The starting design is a nanobody (VHH) that lies across a PadR family transcriptional regulator from Rummeliibacillus. Its CDR2 and CDR3 meet a helix of the target, while framework side chains cover a neighbouring strand and loop. All structures and binding effects described here are computed, not measured.

Target sequence: MSKHLNRKQSRHLPAFILLFLRKQKLYGSQILEIFQTIKPKSMQVDGGGIYRVLRELEEEGFVSSEWITEGEGRPKRIYEINESGLQELDKWYEDILGRKQMLDYFIEKYEEGQKGDGNE

Starting binder: EVQLVESGGGLVQPGGSLRLSCAASGFTSSNILYAWFRQAPGKEREFVAESLSPDSISYGASVVGRFTMSRDDSKNTVYLQMNSLRAEDTAVYYCAAMDLDEDRGGFAYWGQGTLVTVSS

Predicted starting complex, target first:
């Protein structure tokens, strides 16, 4: 296995964040917690990476945020997806679907070679 | 023991400039999100600026275009350059930090604050 291959999933982080926010408003810490729950054990989820993507999504106009500073709790920023973000999520879905179809093709062709080798 | 110590507050005329500093010590991680908050008398704390890295900085709407945050990780120091100051910028300014390698609950580390008074 090449050391330069990175199996850590980071290229689709914006897509997953938008997907989670479609369901409900979330704090950055809650988004990190969701990733910790669903990630493969070998995958590292970087808190700095989550916050960087959230900043990028907000700068691009796909999400908005608000500070919750009430009471004695620590200040937290809550994020919300907007209509532009929902449209962006749809574009990510189309891209991911195409990628999945390519991976399905690879698996099919690999399996065809296995059957041809074994039964032909 | 993490410590954040603000300095550079004082009395300044409207339209003037002031530079705040925050000296940080005691962090065991290099993945620190620094922020400036402020609190005017009788008001809730307000977000001013945050720095995820020297090249990744964002601002609150009330200060964007007038304030510039920077950080020098070699000195563990963050700065807030405040230009075009207005009476409504009068507040106690706080340096805050979140250790992104350990963070589960927002900004956990706070300085004692430095007073900025904008008055003729």
């Amino acid at each position: 296995m090449s050391k330069h291959l990175n199996r850590k999933q980071s290229r689709h982080l914006p897509a997953f964040i938008l997907l989670f926010l479609r369901k409900q408003k979330l704090y950055g810490s809650q988004i990190l917690e969701i990733f910790q729950t669903i990630k493969p054990k070998s995958m590292q989820v970087d808190g700095g990476g989550i916050y960087r993507v959230l900043r990028e999504l907000e700068e691009e106009g796909f999400v908005s945020s608000e500070w919750i500073t009430e009471g004695e709790g620590r200040p937290k920023r809550i994020y919300e997806i907007n209509e532009s973000g929902l449209q962006e999520l749809d574009k990510w879905y189309e891209d991911i679907l195409g990628r999945k179809q390519m991976l399905d093709y690879f698996i099919e062709k690999y399996e065809e070679g296995q059957k041809g080798d074994g039964n032909e | 023991e993490v410590q954040l110590v603000e300095s550079g507050g004082g009395l300044v005329q409207p339209g003037g400039s002031l530079r705040l500093s925050c000296a940080a010590s005691g962090f065991t991680s290099s993945n620190i999100l620094y922020a400036w908050f402020r609190q005017a008398p009788g008001k809730e704390r307000e977000f001013v600026a945050e720095s995820l890295s020297p090249d990744s900085i964002s601002y609150g709407a009330s200060v964007v275009g007038r304030f510039t945050m920077s950080r020098d990780d070699s000195k563990n120091t963050v700065y807030l350059q405040m230009n075009s100051l207005r009476a409504e910028d009068t507040a106690v300014y706080y340096c805050a930090a979140m250790d992104l390698d350990e963070d589960r609950g927002g900004f956990a580390y706070w300085g004692q604050g430095t007073l900025v008074t904008v008055s003729s």

Numbering runs sequentially along each chain rather than following an antibody scheme. At the helix, binder Leu52, Met98 and Leu100 gather around target Tyr51. Binder Glu50 forms salt bridges with target Arg55 and Arg77, and binder Ser56 and Ser58 hydrogen-bond to Arg55. On the strand, target Trp67 meets binder Phe37, Phe47 and Phe107, with target Pro75 close by. Each mutation is made in the binder, on the best design so far, called the incumbent.

Does p.Asp101Asn weaken predicted binding? No, it strengthens it. Asp101 in CDR3 has no steady partner, whereas Asn101 hydrogen-bonds to the backbone of target Gly47, though binder Arg45 loses touch with target Pro75. An amide can donate a hydrogen bond where a carboxylate cannot, and shedding a negative charge near target Asp46 may also help. This design becomes the incumbent.

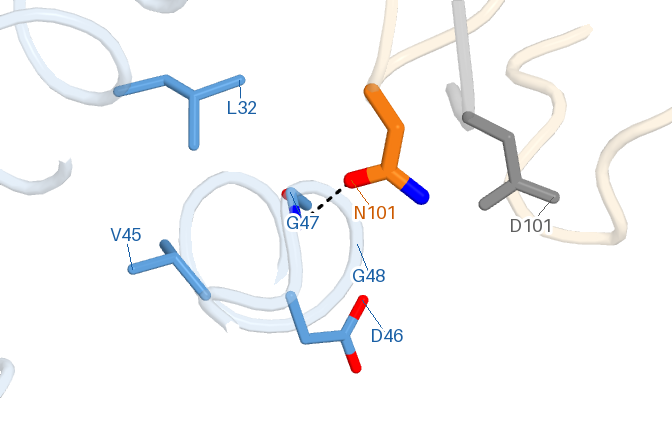
The p.Asp101Asn site near target Asp46, Gly47 and Gly48, with the old side chain gray, the new one orange and target residues blue. These views use one predicted model apiece and draw its polar contacts as dashes; the text goes by what most predictions agree on, which may be fewer bonds.

What is the predicted outcome of p.Glu50Gln + p.Ser58Lys? A large reduction, with no reliable placement of the binder. In the incumbent's CDR2, Glu50 pairs with target Arg55 and Arg77, which Ser58 now only grazes. Removing an acid and adding a base beside these arginines plausibly turns attraction into repulsion, but this design cannot apportion the blame. Both mutations are dropped.

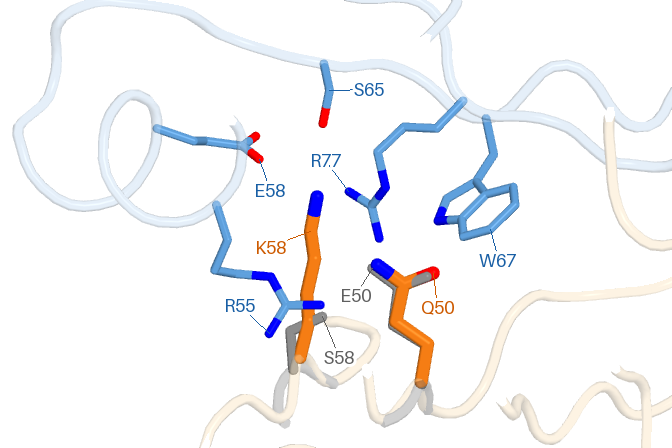
The p.Glu50Gln + p.Ser58Lys variant laid onto the earlier pose, with target Arg55, Trp67 and Arg77.

How does p.Leu52Asn + p.Asn101Ser fare against the incumbent? It is predicted to fare far worse, and the complex has no dependable arrangement. Leu52 in CDR2 had rested against target Tyr51 and Arg52, and Asn101 had reached the Gly47 backbone. A polar amide may be a poor substitute for leucine, and serine may be too short to reach. Either could be responsible, and neither is kept.

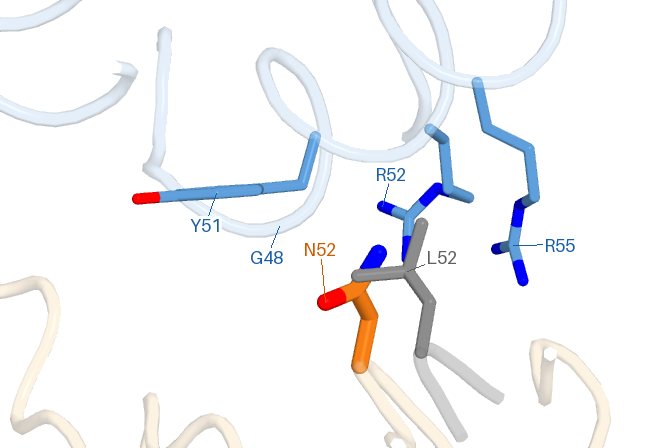
The p.Leu52Asn site with target Gly48, Tyr51, Arg52 and Arg55.

Does predicted binding survive p.Asn101Lys intact? No, it weakens. Lysine exchanges the hydrogen bond to target Gly47 for a salt bridge with Asp46. Binder Leu100 picks up a backbone bond to Gly47 and Glu44 meets target Glu70, but the backbone bond between binder Phe107 and target Pro75 disappears. An exposed charge pair may be too little compensation for the bonds given up. Asn101 stays.

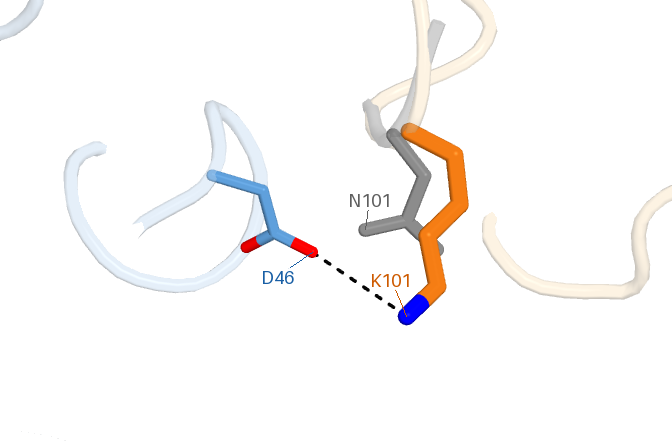
The p.Asn101Lys site and target Asp46, with the old binder laid onto the new pose.

Following p.Phe107Trp, how does the binder compare with the incumbent? It is expected to bind far worse, and it cannot be placed with confidence. Phe107 in CDR3 lies against target Trp67 while its backbone bonds to Pro75. The larger indole probably does not fit that space, although there are no trustworthy new contacts to confirm it. The incumbent stands.

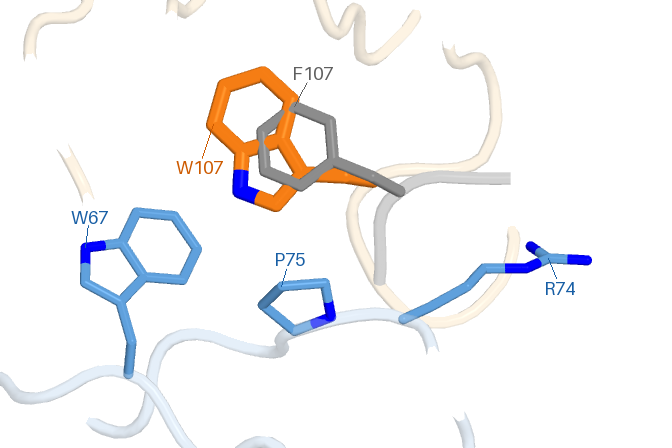
The p.Phe107Trp site with target Trp67, Arg74 and Pro75.

Does p.Leu52Met + p.Phe107Ala weaken predicted binding? Yes, it does. The binder shifts: Met52 touches target Arg55 instead of Tyr51 and Arg52, and Ala107 touches Arg74 instead of Trp67 and Pro75. New contacts form with target Trp67 and Thr69, but Arg55 loses its salt bridge to binder Glu50 and its bond to the Ser56 backbone. Alanine may leave too little to hold the pose, though the methionine could equally contribute. Both are discarded.

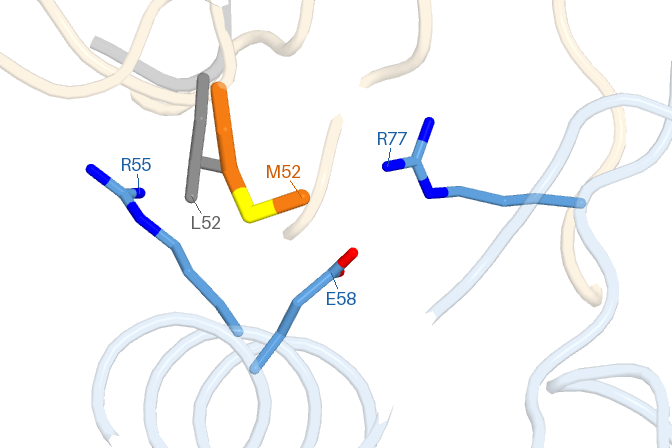
The p.Leu52Met site with target Arg55, Glu58 and Arg77, the old binder laid onto the new pose.

What does p.Leu100Phe do to predicted binding? It reduces it. Leu100 in CDR3 sits against target Gly47, Gly48 and Tyr51, and phenylalanine keeps Gly47 and Tyr51 but not Gly48. Further along CDR3, Phe107 loses its backbone bond to target Pro75 and Ala108 leaves Arg74. A rigid ring may settle less well on this glycine-lined part of the helix. Leucine remains.

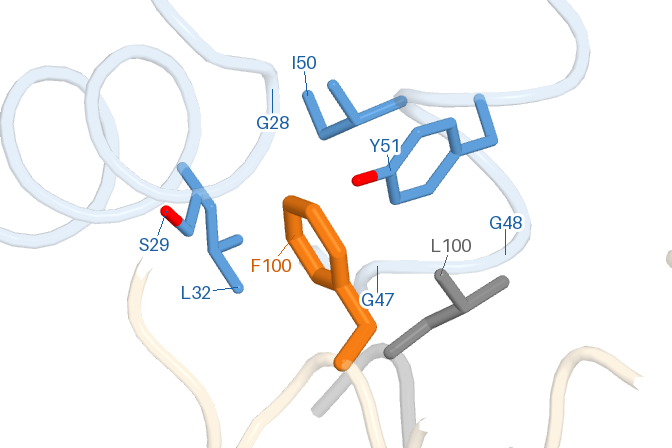
The p.Leu100Phe site with target residues including Leu32, Gly47, Gly48 and Tyr51.

How does p.Phe107Ile measure up to the incumbent? It is predicted to fare better. Isoleucine preserves the Trp67 contact and the backbone bond to Pro75, and also nestles against Pro75 itself. Although binder Ala108 leaves target Arg74, binder Phe37 reaches Thr69, Glu44 reaches Glu70, and Glu50 hydrogen-bonds to Trp67. A compact, branched side chain seems to let the surrounding surfaces close in. This is the new incumbent, carrying Asn101 and Ile107.

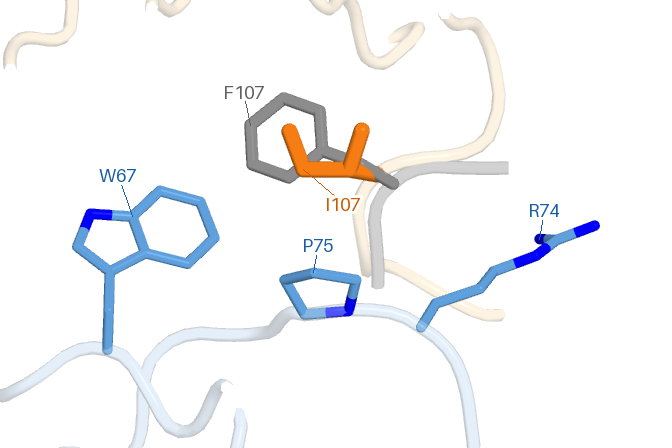
The p.Phe107Ile site with target Trp67, Arg74 and Pro75.

Does modelled binding come through p.Ser56Pro intact? No, it weakens. Ser56 in CDR2 hydrogen-bonds to target Arg55 through both backbone and side chain. Proline keeps the backbone bond and touches target Glu59, but has no hydroxyl. The cost may come from losing that group without an adequate replacement, or from proline constraining the loop. Serine is retained.

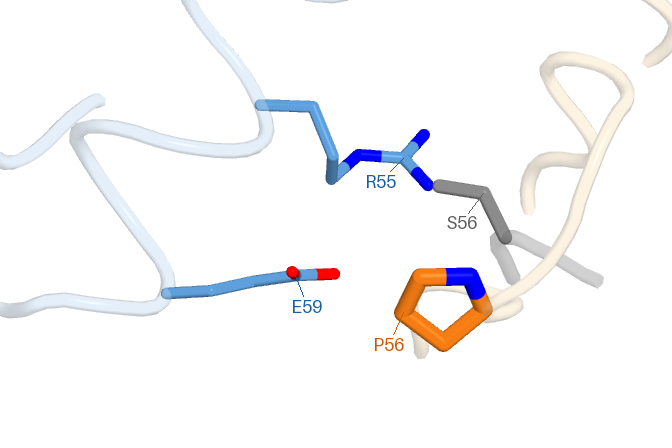
The p.Ser56Pro site with target Arg55 and Glu59.

After p.Arg104Lys, how does the binder compare with the incumbent? It is expected to bind comparably. Both side chains at this CDR3 position only brush target Arg74, and the loss of contact between binder Leu52 and target Arg52 has little apparent effect. Exchanging one positive charge for another at the rim seems to matter little, so the incumbent is unchanged.

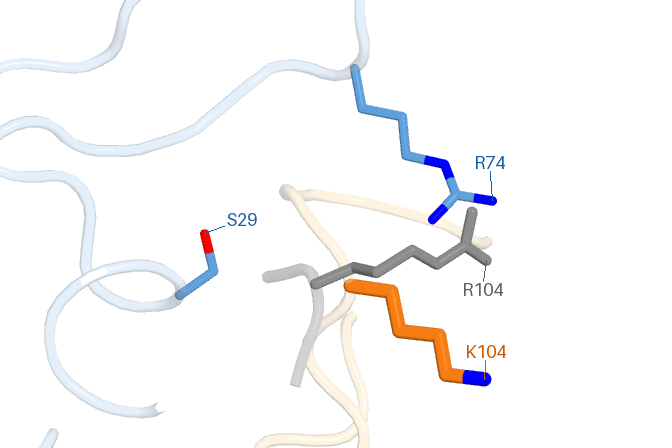
The p.Arg104Lys site with target Ser29 and Arg74.

Does p.Glu50Gln on its own weaken predicted binding? Yes, it does. Glutamine still lies against target Trp67 and hydrogen-bonds to Trp67 and Arg77, but the salt bridges to Arg55 and Arg77 are gone, as is the bond from the binder's Ser56 backbone to Arg55. Since the shape hardly changes, the negative charge appears to be what counts. The loss is milder than with Lys58 alongside, though the incumbent has changed since then. Glu50 stays.

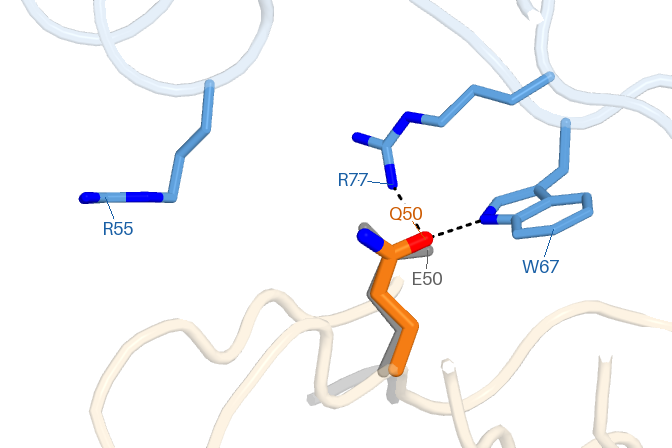
The p.Glu50Gln site with target Arg55, Trp67 and Arg77.

What is the computed outcome of p.Ile107Tyr? A large reduction. Tyrosine keeps the Trp67 contact and the backbone bond to Pro75, but loses isoleucine's snug fit against that proline. Binder Ala108 returns to target Arg74, while the contacts that Phe37, Glu44 and Glu50 gained with isoleucine vanish. Together with the tryptophan result, this suggests that side chains larger than phenylalanine crowd the site. Ile107 is kept.

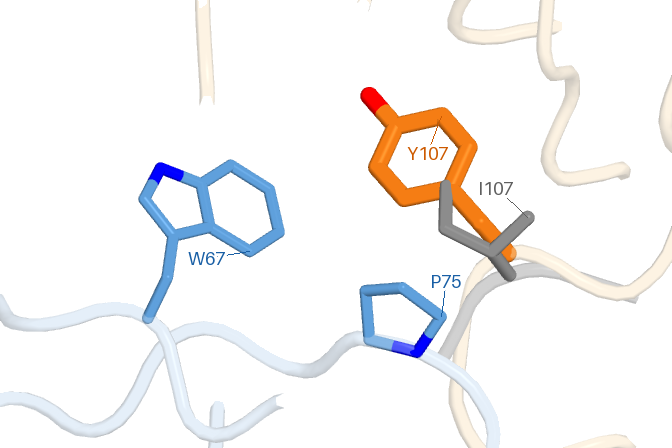
The p.Ile107Tyr site with target Trp67 and Pro75.

How does p.Leu100Phe fare now that the incumbent carries Ile107? It is predicted to fare worse. The ring keeps leucine's contacts with target Gly48 and Tyr51 and adds Gly47, so the contacts do not explain the decline. Still, a setback in both backgrounds suggests that phenylalanine suits this spot poorly, and it is not adopted.

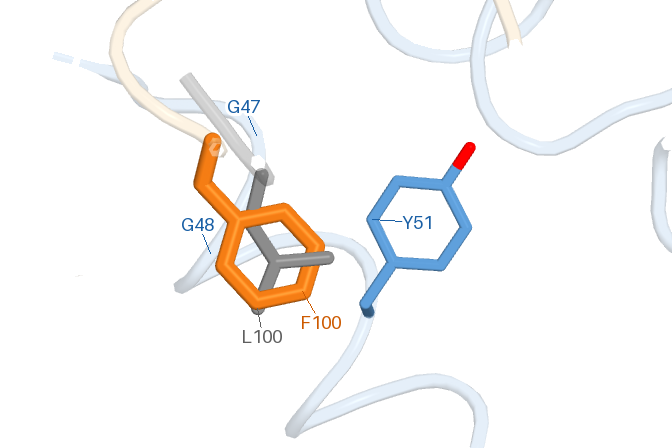
The p.Leu100Phe site with target Gly47, Gly48 and Tyr51.

Does predicted binding survive p.Leu33Met + p.Leu100Met intact? Yes, and it improves. Leu33 in CDR1 has no steady target contact, whereas Met33 reaches Trp67. Met100 touches target Gly48 and Tyr51 just as leucine does. Meanwhile, binder Glu50 lets go of Trp67, and Leu52 of target Arg52. Methionine's length and flexibility may help at either site, but neither mutation is tested alone, so the credit belongs to the pair. Both join the incumbent.

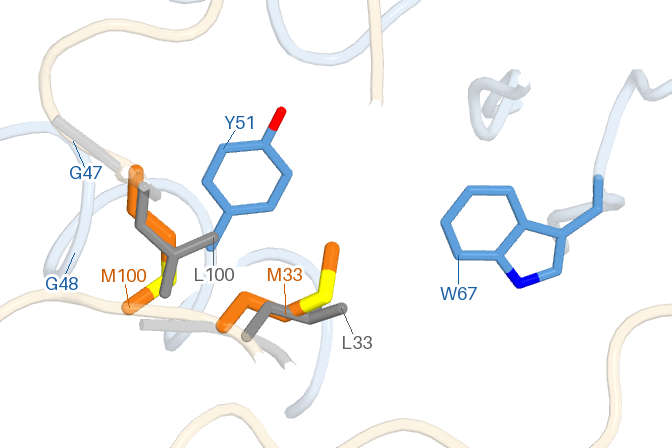
The p.Leu33Met + p.Leu100Met sites with target Gly47, Gly48, Tyr51 and Trp67.

Following p.Ser56Leu, where does the binder stand against the incumbent? It is predicted to bind comparably. Leucine gives up serine's hydrogen bonds to target Arg55 and instead leans on Arg52 and Arg55. Nonpolar contact with the long arginine side chains may offset the lost bonds, which would mean the hydroxyl is replaceable and proline was simply a poorer substitute. With no clear gain, Ser56 stays.

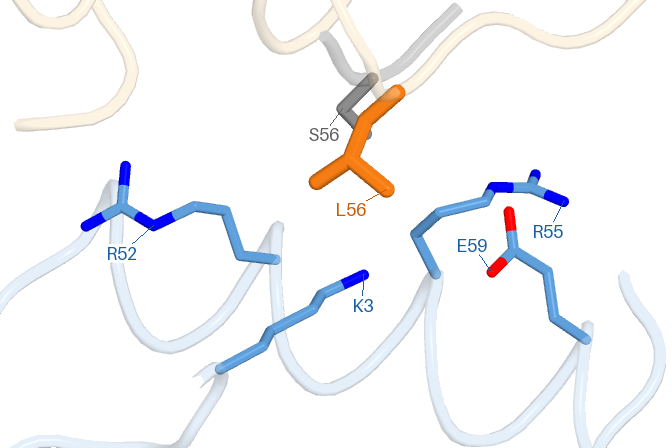
The p.Ser56Leu site with target Arg52, Arg55 and Glu59.

Does p.Asn31Asp weaken predicted binding? No, it looks about the same. Asn31 in CDR1 only skims target Asp46. Aspartate gains a salt bridge with target Arg52 but also brings its charge close to Asp46, so attraction and repulsion may cancel. The mutation is not carried forward.

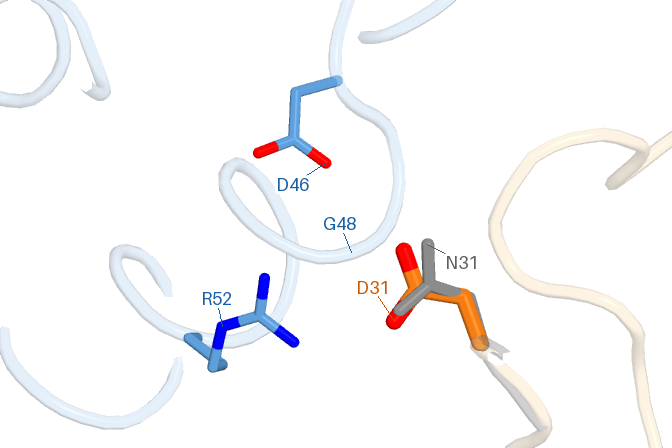
The p.Asn31Asp site with target Asp46, Gly48 and Arg52.

The best design overall is therefore p.Leu33Met + p.Leu100Met + p.Asp101Asn + p.Phe107Ile. It is predicted to bind far better than the starting design, with moderate confidence in the modelled interface.

Final binder: EVQLVESGGGLVQPGGSLRLSCAASGFTSSNIMYAWFRQAPGKEREFVAESLSPDSISYGASVVGRFTMSRDDSKNTVYLQMNSLRAEDTAVYYCAAMDMNEDRGGIAYWGQGTLVTVSS

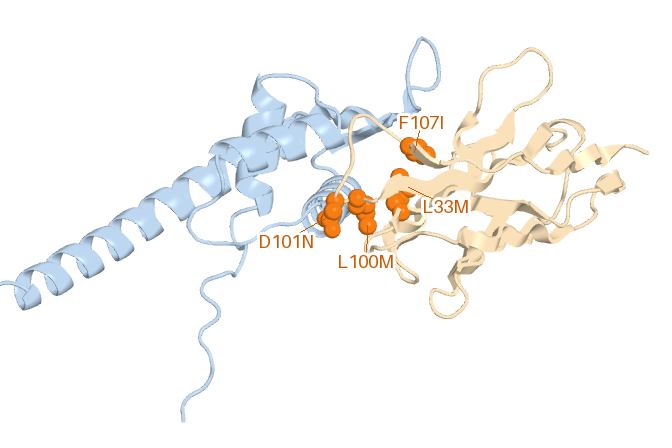
The final complex, with the target pale blue, the binder pale orange and side chains that differ from the start as orange spheres.

For this target, the predictions favor nonpolar cover over two patches, with an acid between them. Target Trp67 and Pro75 are covered by binder Met33, Phe37, Phe47, Ile107 and Trp110, and position 107 does best with a medium-sized, branched hydrophobic side chain. Target Tyr51 and the nearby glycines are covered by binder Leu52, Met98 and a non-aromatic residue at 100, with Asp103 hydrogen-bonding to Tyr51 and the Ser29 backbone. Binder position 50 needs its negative charge facing target Arg55 and Arg77, while 101 prefers a neutral amide that can bond to the Gly47 backbone.

The predictions argue against tryptophan or tyrosine at binder position 107, phenylalanine at 100, aspartate or lysine at 101, glutamine at 50 and proline at 56. Lysine at 58 and replacements for Leu52 are suspect, though seen only in combinations. Aspartate at 31, leucine at 56 and lysine at 104 are tolerated without a clear predicted benefit.